# Tuning a nanobody against an alpha amylase inhibitor

The starting design is a nanobody (VHH) modelled against the alpha amylase inhibitor from Actinokineospora globicatena.

Target: MMKTLRAVTATVVVAGGLIAGAAPAQALQNCFAWINGTKNAHATCNSGGGALHELEALAYCRNTNGSTFTVTGNTVTGVSSVSTASCPGSSVVYDKSYLLG

Starting nanobody: QVQLVESGGGLVQAGGSLRLSCAASGLTLSDYELGWFRQAPGKEREFVAAIDIDGSTNYADSVKGRFTISRDNSKNTQYLQMNSLKPEDTAVYYCAAIKFYGDSGKSGLVYWGQGTQVTVSS

The two are predicted to dock like this:
């Protein structure tokens, strides 16, 4: 399963070509992420989907010294499922994305 | 079966106000975190406002001080009061009911309304 970064393009790059006969309707579609509070990035998709299509929120986190790192959220499948990535300790979320497999 | 229905959208002049409503059936809104999201043509759906079960609110920076989310549990309805509207607020507005679960609260399920158009003319 190949996962690709999607948030900045708003374009779904689907690895569904690994499955013969996979149609765009089987891939998760209309995906987006948002920030809630100082710690969390969430992500969901509104259409498409199936058990073979995974979504993970991605949080971009900043430490108090200004350095940055990323946190990958829990894996969810299916339309309307929400994944959460949380910045640990004293770090805070400053941007968001998602990974689509 | 769950249904969320938005109303109150329309055309308004910049600087004006609108109040959006979202009535729920098939779920009890007091058990959910509630929110409003919006989507302009060709853009990603974006967070606008949320109110959690305890009444704590959170807003996107672009709307703080202008928009107010609230709920009326007796009517199973949530509201978004939008004041000082700007052309960049033009979008389809979606209400959401979100339940987070598990020990960490990381997994969630969102129910969406069908959306209501808000158009702000300059």
């Amino acid at each position: 399963m190949m996962k690709t970064l999607r948030a900045v393009t708003a374009t779904v790059v689907v690895a569904g070509g690994l499955i013969a006969g996979a149609a765009p309707a089987q891939a998760l579609q209309n995906c987006f992420a948002w920030i809630n509070g100082t710690k969390n990035a969430h992500a969901t998709c509104n259409s498409g989907g199936g058990a073979l299509h995974e979504l993970e929120a991605l949080a971009y986190c900043r430490n108090t010294n200004g350095s940055t790192f990323t946190v990958t959220g829990n894996t969810v499948t299916g339309v309307s499922s929400v994944s959460t990535a949380s910045c640990p300790g004293s770090s805070v979320v400053y941007d968001k994305s998602y990974l689509l497999g | 079966q769950v249904q969320l229905v938005e109303s109150g959208g329309g055309l308004v002049q910049a600087g004006g106000s609108l109040r959006l409503s979202c009535a729920a059936s098939g779920l009890t809104l007091s058990d959910y975190e509630l929110g409003w999201f919006r989507q302009a043509p060709g853009k990603e759906r974006e967070f606008v406002a949320a109110i959690d079960i305890d009444g704590s609110t959170n807003y996107a920076d672009s709307v703080k001080g202008r928009f107010t989310i609230s709920r009326d549990n007796s009517k199973n309805t949530q509201y978004l009061q939008m004041n000082s509207l700007k052309p960049e607020d033009t979008a389809v507005y979606y209400c959401a009911a979100i339940k987070f679960y598990g020990d960490s609260g990381k997994s969630g399920l969102v129910y969406w309304g069908q959306g209501t158009q808000v158009t702000v003319s300059s």

Numbering runs sequentially along each chain rather than following an antibody scheme. The binder's CDR3 lies along a target strand, with G108 and V110 pairing backbone to backbone with target V82 and S80. Binder F100 rests on target H42 and V82, while framework residues F37, R45, F47 and W112 cover target F32 and W34.

All structures and outcomes here are computed, with nothing measured. Each mutant is built on the best so far, the working design.

## Mutant 1

When you put K106->V, S107->R and G108->T into the binder, predicted affinity falls sharply. These residues had hydrogen-bonded to target T84, N74 and V82, respectively, and no reliable pose remains. Branched threonine may crowd the backbone pairing, though any of the swaps could contribute.

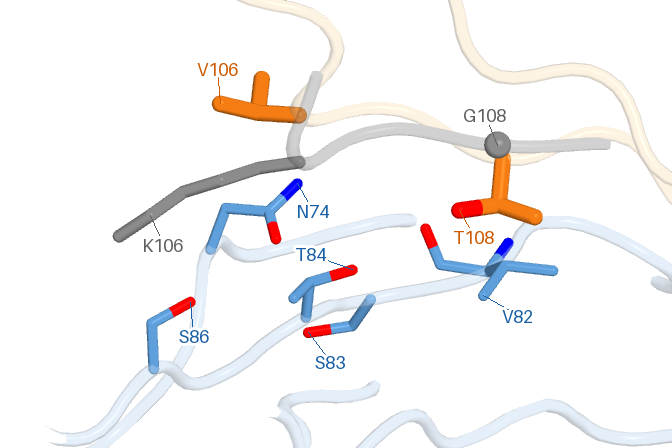
K106->V and G108->T, overlaid on the earlier pose near target N74, V82 and T84, with old side chains gray, new ones orange and target residues blue. Each close-up shows one of several predicted models, with close polar atoms joined by dashes; the text counts only contacts that most of the models share.

## Mutant 2

The G102->D, S107->T, L109->H form is predicted to bind better than the working design. T107 keeps the hydrogen bond to target N74, and position 102 has no lasting contact before or after. H109 lies against target S80 as leucine did, but its polar ring can also hydrogen-bond, and a bond to the S80 backbone appears. That plausibly explains the gain, and all three swaps carry forward.

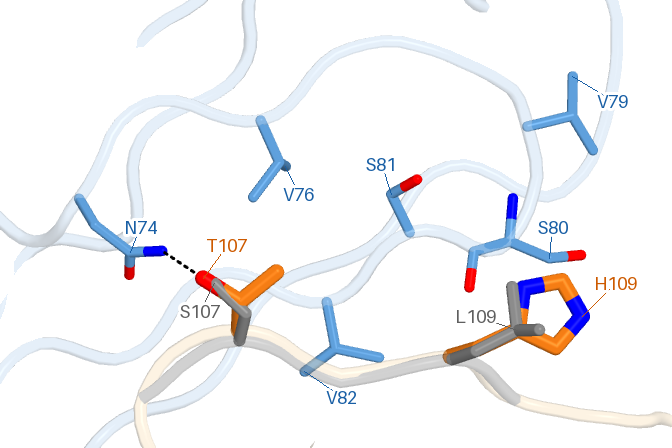
L109->H and S107->T near target N74, V76 and S80.

## Mutant 3

Were the binder to take on N58->L, F100->L and K106->F, the predicted result would be a large loss of binding. In CDR2, L58 trades a hydrogen bond to the target I35 backbone for contact with N36. L100 still meets target H42 and V82, but F106 loses lysine's backbone bonds to T84 and only grazes N74. Binder T107 gives up its N74 bond while gaining contact with V76, suggesting the loop has shifted.

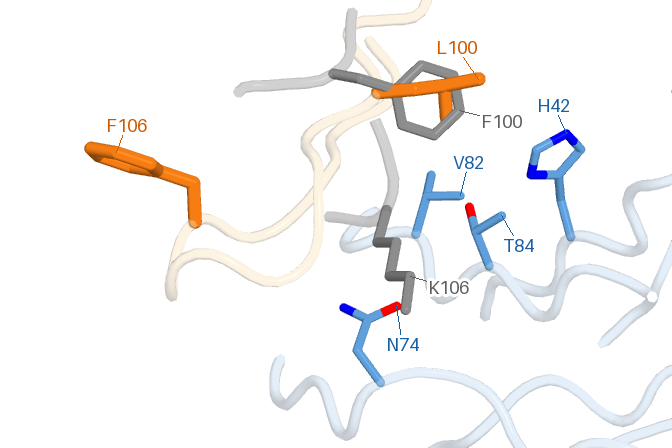
F100->L and K106->F with target H42, N74, V82 and T84.

## Mutant 4

The L34->N, F100->Y, G105->S variant binds more tightly than the working design in the prediction. Y100 keeps the ring against target H42 and V82 and adds a hydrogen bond to target W34, presumably through its hydroxyl. Binder N34 and S105 make no consistent contact. The new bond may help offset those lost from binder N58 to target I35 and binder K106 to target T84. This becomes the working design.

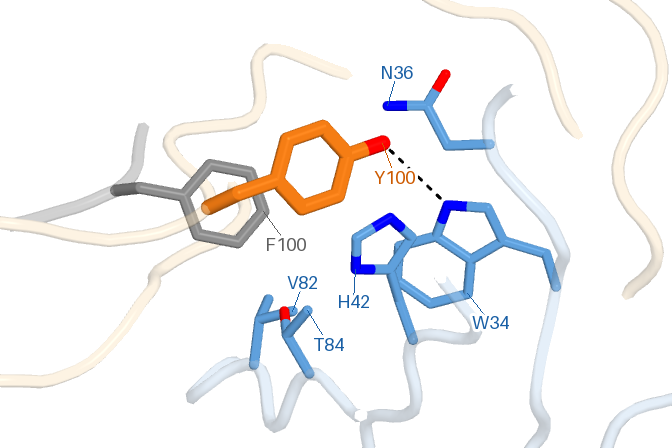
F100->Y among target W34, H42 and V82.

## Mutant 5

Together, E33->G, N58->M and G108->S seem to hurt predicted binding badly. The model cannot place this binder with confidence. Glycine removes the CDR1 side chain that bonded to target N36, and serine adds one where the backbone pairs with target V82. Either seems a likelier cause than replacing N58, which only brushed target N36 and G37.

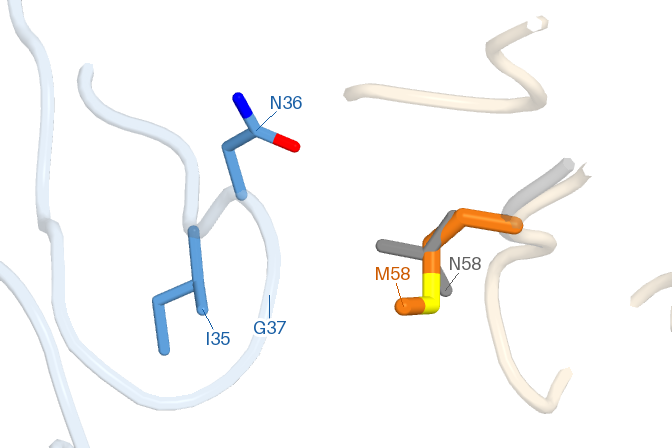
N58->M, overlaid on the earlier pose beside target I35, N36 and G37.

## Mutant 6

If the binder undergoes Y100->F, G108->N, H109->N and V110->K, its complex is expected to form far less readily. No dependable pose emerges. F100 lacks the hydroxyl, and the other swaps rewrite the stretch pairing with target S80 and V82. Lysine's long, charged side chain probably suits valine's seat against target T44, S80 and V82 poorly.

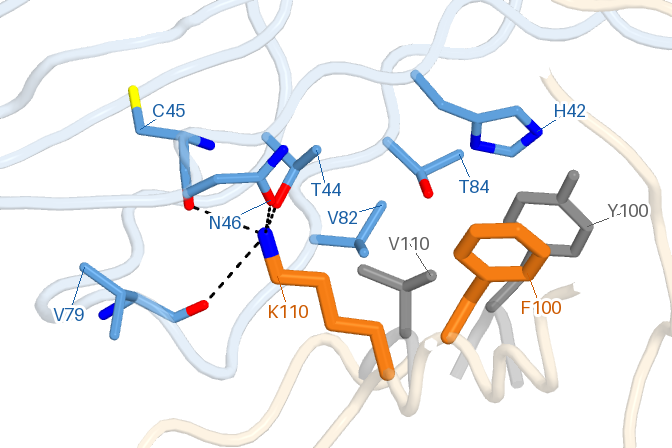
V110->K and Y100->F near target H42, T44 and V82.

## Mutant 7

With E33->Q, N58->W and Y100->Q in the binder, modelled affinity drops steeply. Q33 still bonds to target N36, and W58 settles against N36 and G37. Q100 keeps target H42 but loses V82 and the bond to W34. Binder D52 and W112 gain bonds to target N36 and S80, so I suspect the missing ring costs more than these return.

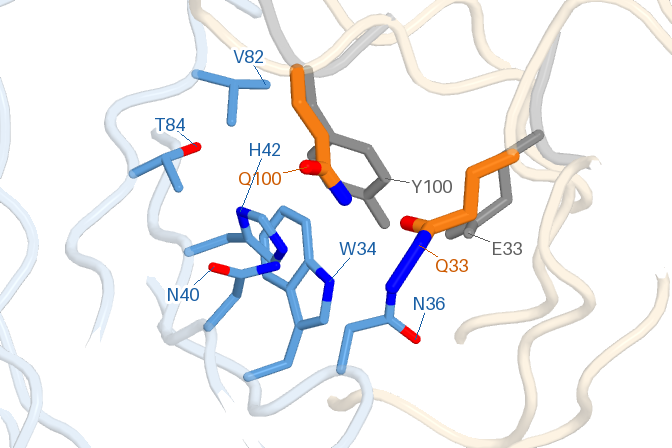
Y100->Q and E33->Q with target W34, N36, H42 and V82.

## Mutant 8

The T57->I, Y100->W, D103->S, S105->G form is computed to outperform the working design. W100 gives up the bond to target W34 but lays a broader ring on H42 and V82. The restored G105 bonds through its backbone to target T84, and binder K106 pairs with T84 again. K106 and T107 also lean on target N74, although H109 loses its S80 bond. Positions 57 and 103 stay clear of the target.

A larger ring and a more pliable loop could both help. All four swaps are kept.

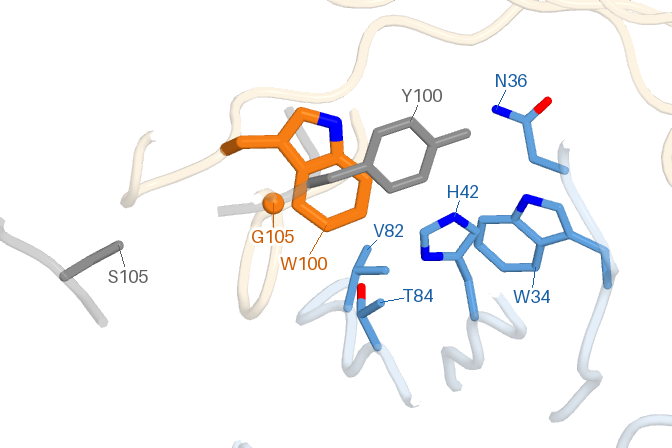
Y100->W and S105->G near target H42, V82 and T84.

## Mutant 9

Adding D52->N, I98->Y and K106->R would bring a large predicted loss of binding. N52 retains the bond to target N36, and Y98, like isoleucine, hardly reaches the target. R106 keeps the charge, yet its backbone bonds to target N74 instead of pairing with T84. Binder E33 and F47 also let go of target N36, so the damage appears to span both ends of the site.

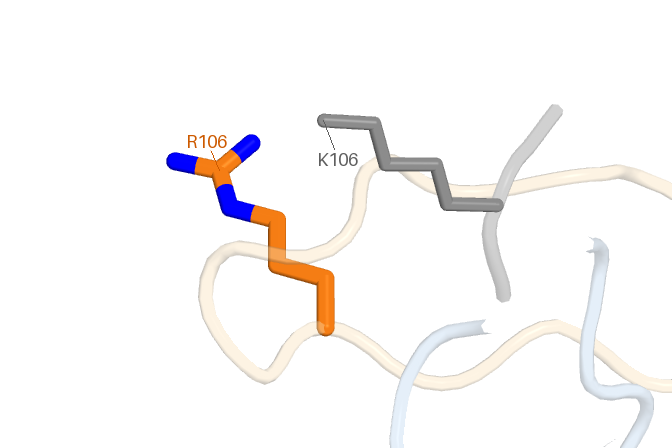
K106->R, with the old binder overlaid on the new pose and no target residue close enough to draw.

## Mutant 10

The A50->H, T107->N, G108->V variant is predicted to bind much less tightly than the working design. Its placement is uncertain. A50 only skimmed target N36, T107 lay against N74 and V76, and G108 paired with V82. Asparagine lacks threonine's methyl, while valine may obstruct the pairing.

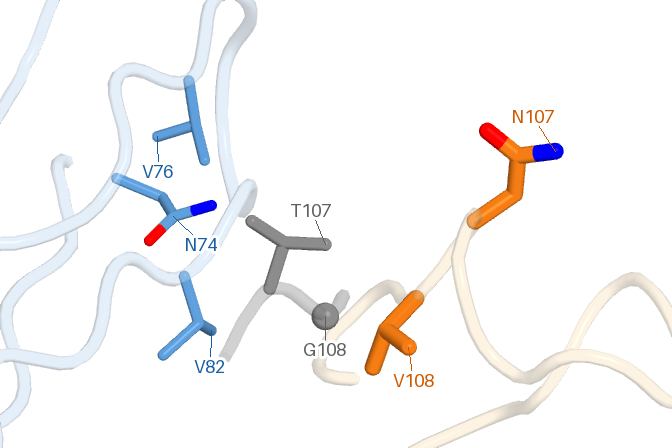
G108->V and T107->N, overlaid on the earlier pose near target N74, V76 and V82.

## Mutant 11

K106->R, G108->A and V110->F appear very harmful to modelled binding. No convincing pose survives. The replaced residues paired with target T84, V82 and S80. Even alanine may be too big at 108, but phenylalanine could equally overfill valine's place by target T44.

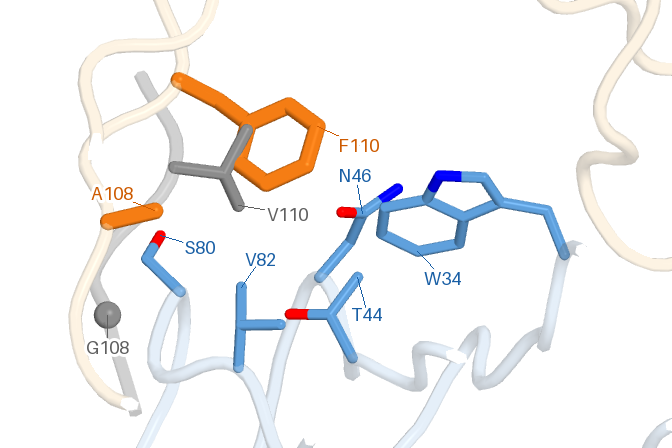
V110->F and G108->A with target T44, S80 and V82.

## Mutant 12

After E33->T, A50->V and G108->E, the complex is expected to form much less readily. The model finds no settled arrangement. Threonine may be too short to reach target N36 as glutamate did, V50 adds bulk nearby, and E108 brings size and charge to the V82 pairing.

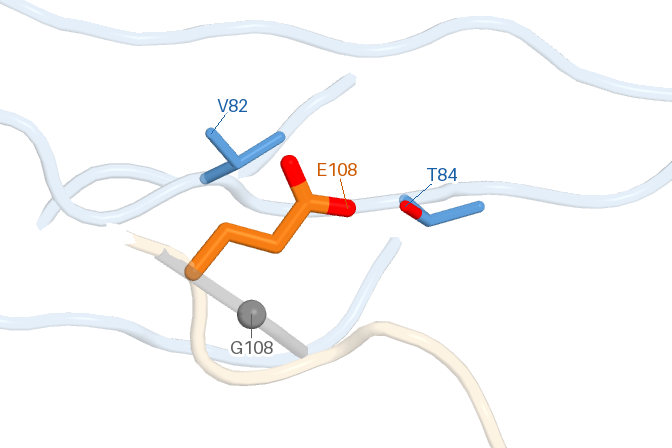
G108->E beside target V82 and T84.

## Mutant 13

Put G105->Q, G108->Y and V110->F into the binder and predicted affinity plunges. There is no trustworthy pose to inspect. The original residues bonded through their backbones to target T84, V82 and S80, and three bulkier side chains probably prevent such a close approach.

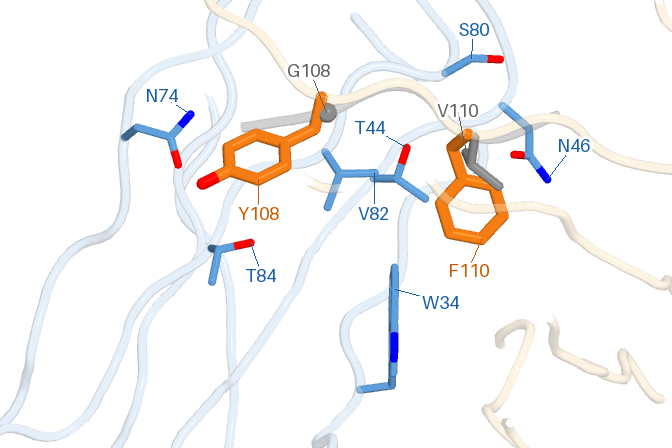
V110->F and G108->Y near target T44, S80, V82 and T84.

## Mutant 14

The E33->L, G108->D, V110->A form scores far below the working design in predicted binding. Its pose is unresolved. Leucine's side chain cannot hydrogen-bond to target N36, aspartate may disturb the V82 pairing, and alanine offers less surface to target T44, S80 and V82.

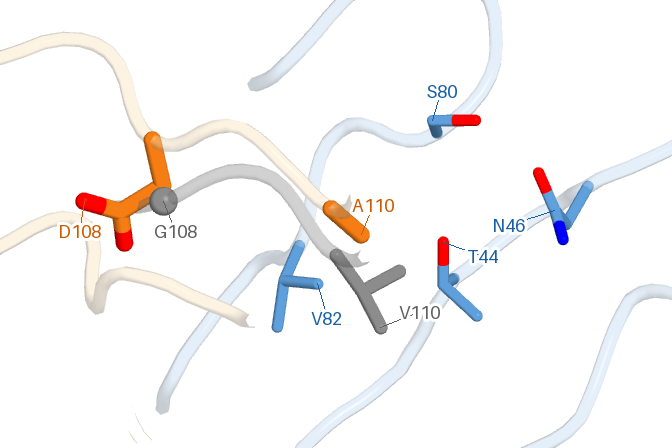
V110->A and G108->D with target T44, S80 and V82.

## Mutant 15

With I98->D, K106->S and G108->L, the computed result is a severe loss of binding. The binder has no clear position. I98 only grazed target W34, so I would look first at the others: serine shortens the side chain that lay on target N74, and leucine may clash near V82.

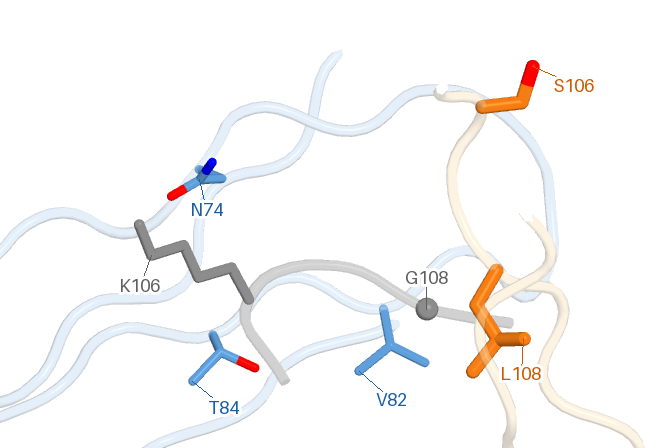
G108->L and K106->S, overlaid on the earlier pose near target N74, V82 and T84.

## Mutant 16

The D52->Y, W100->I, V110->A variant binds far more weakly than the working design in the model. No credible pose appears, even with G108 intact. The swaps replace the aspartate bonding to target N36 and shrink the side chains flanking target V82, likely loosening both areas.

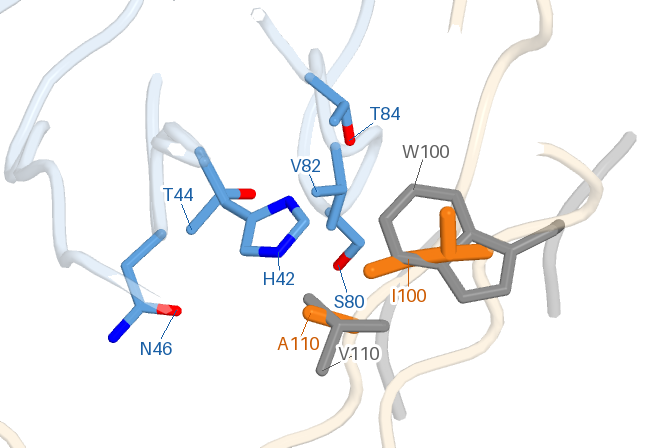
V110->A and W100->I around target H42, T44 and V82.

## What the target wants

The best design is mutant 8, with a confidently modelled interface and far better predicted binding than the start. It carries L34->N, T57->I, F100->W, G102->D, D103->S, S107->T and L109->H.

Final nanobody: QVQLVESGGGLVQAGGSLRLSCAASGLTLSDYENGWFRQAPGKEREFVAAIDIDGSINYADSVKGRFTISRDNSKNTQYLQMNSLKPEDTAVYYCAAIKWYDSSGKTGHVYWGQGTQVTVSS

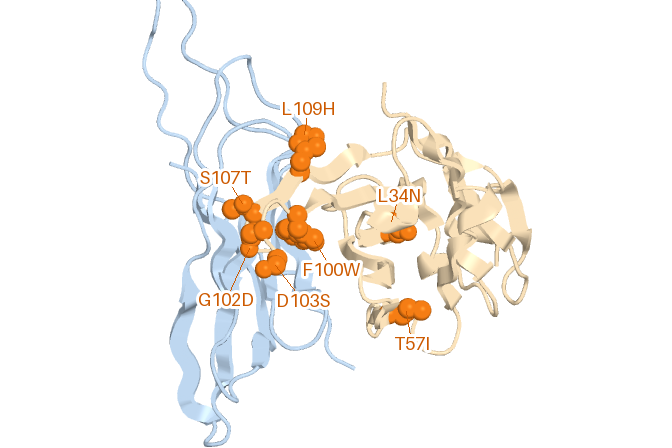
The final complex, with the target pale blue, the binder pale orange and side chains that differ from the start as orange spheres.

Swaps always came in groups, so preferences at single positions are inferences. The predictions favor a CDR3 whose backbone lies close along target S80, V82 and T84, through binder V110, G108, K106 and G105. They favor a large aromatic at binder 100 over target H42 and V82, threonine at 107 against N74 and V76, and histidine at 109 beside S80.

Target N36 suits polar partners, here binder E33, D52 and N58. Framework residues F37, E44, R45, F47 and W112 cover target F32 and W34 and were never varied.

Above all, the predictions argue against replacing G108 or V110, since every mutant that did so lost a reliable pose. They also discourage replacing K106 or E33, or giving up the ring at 100.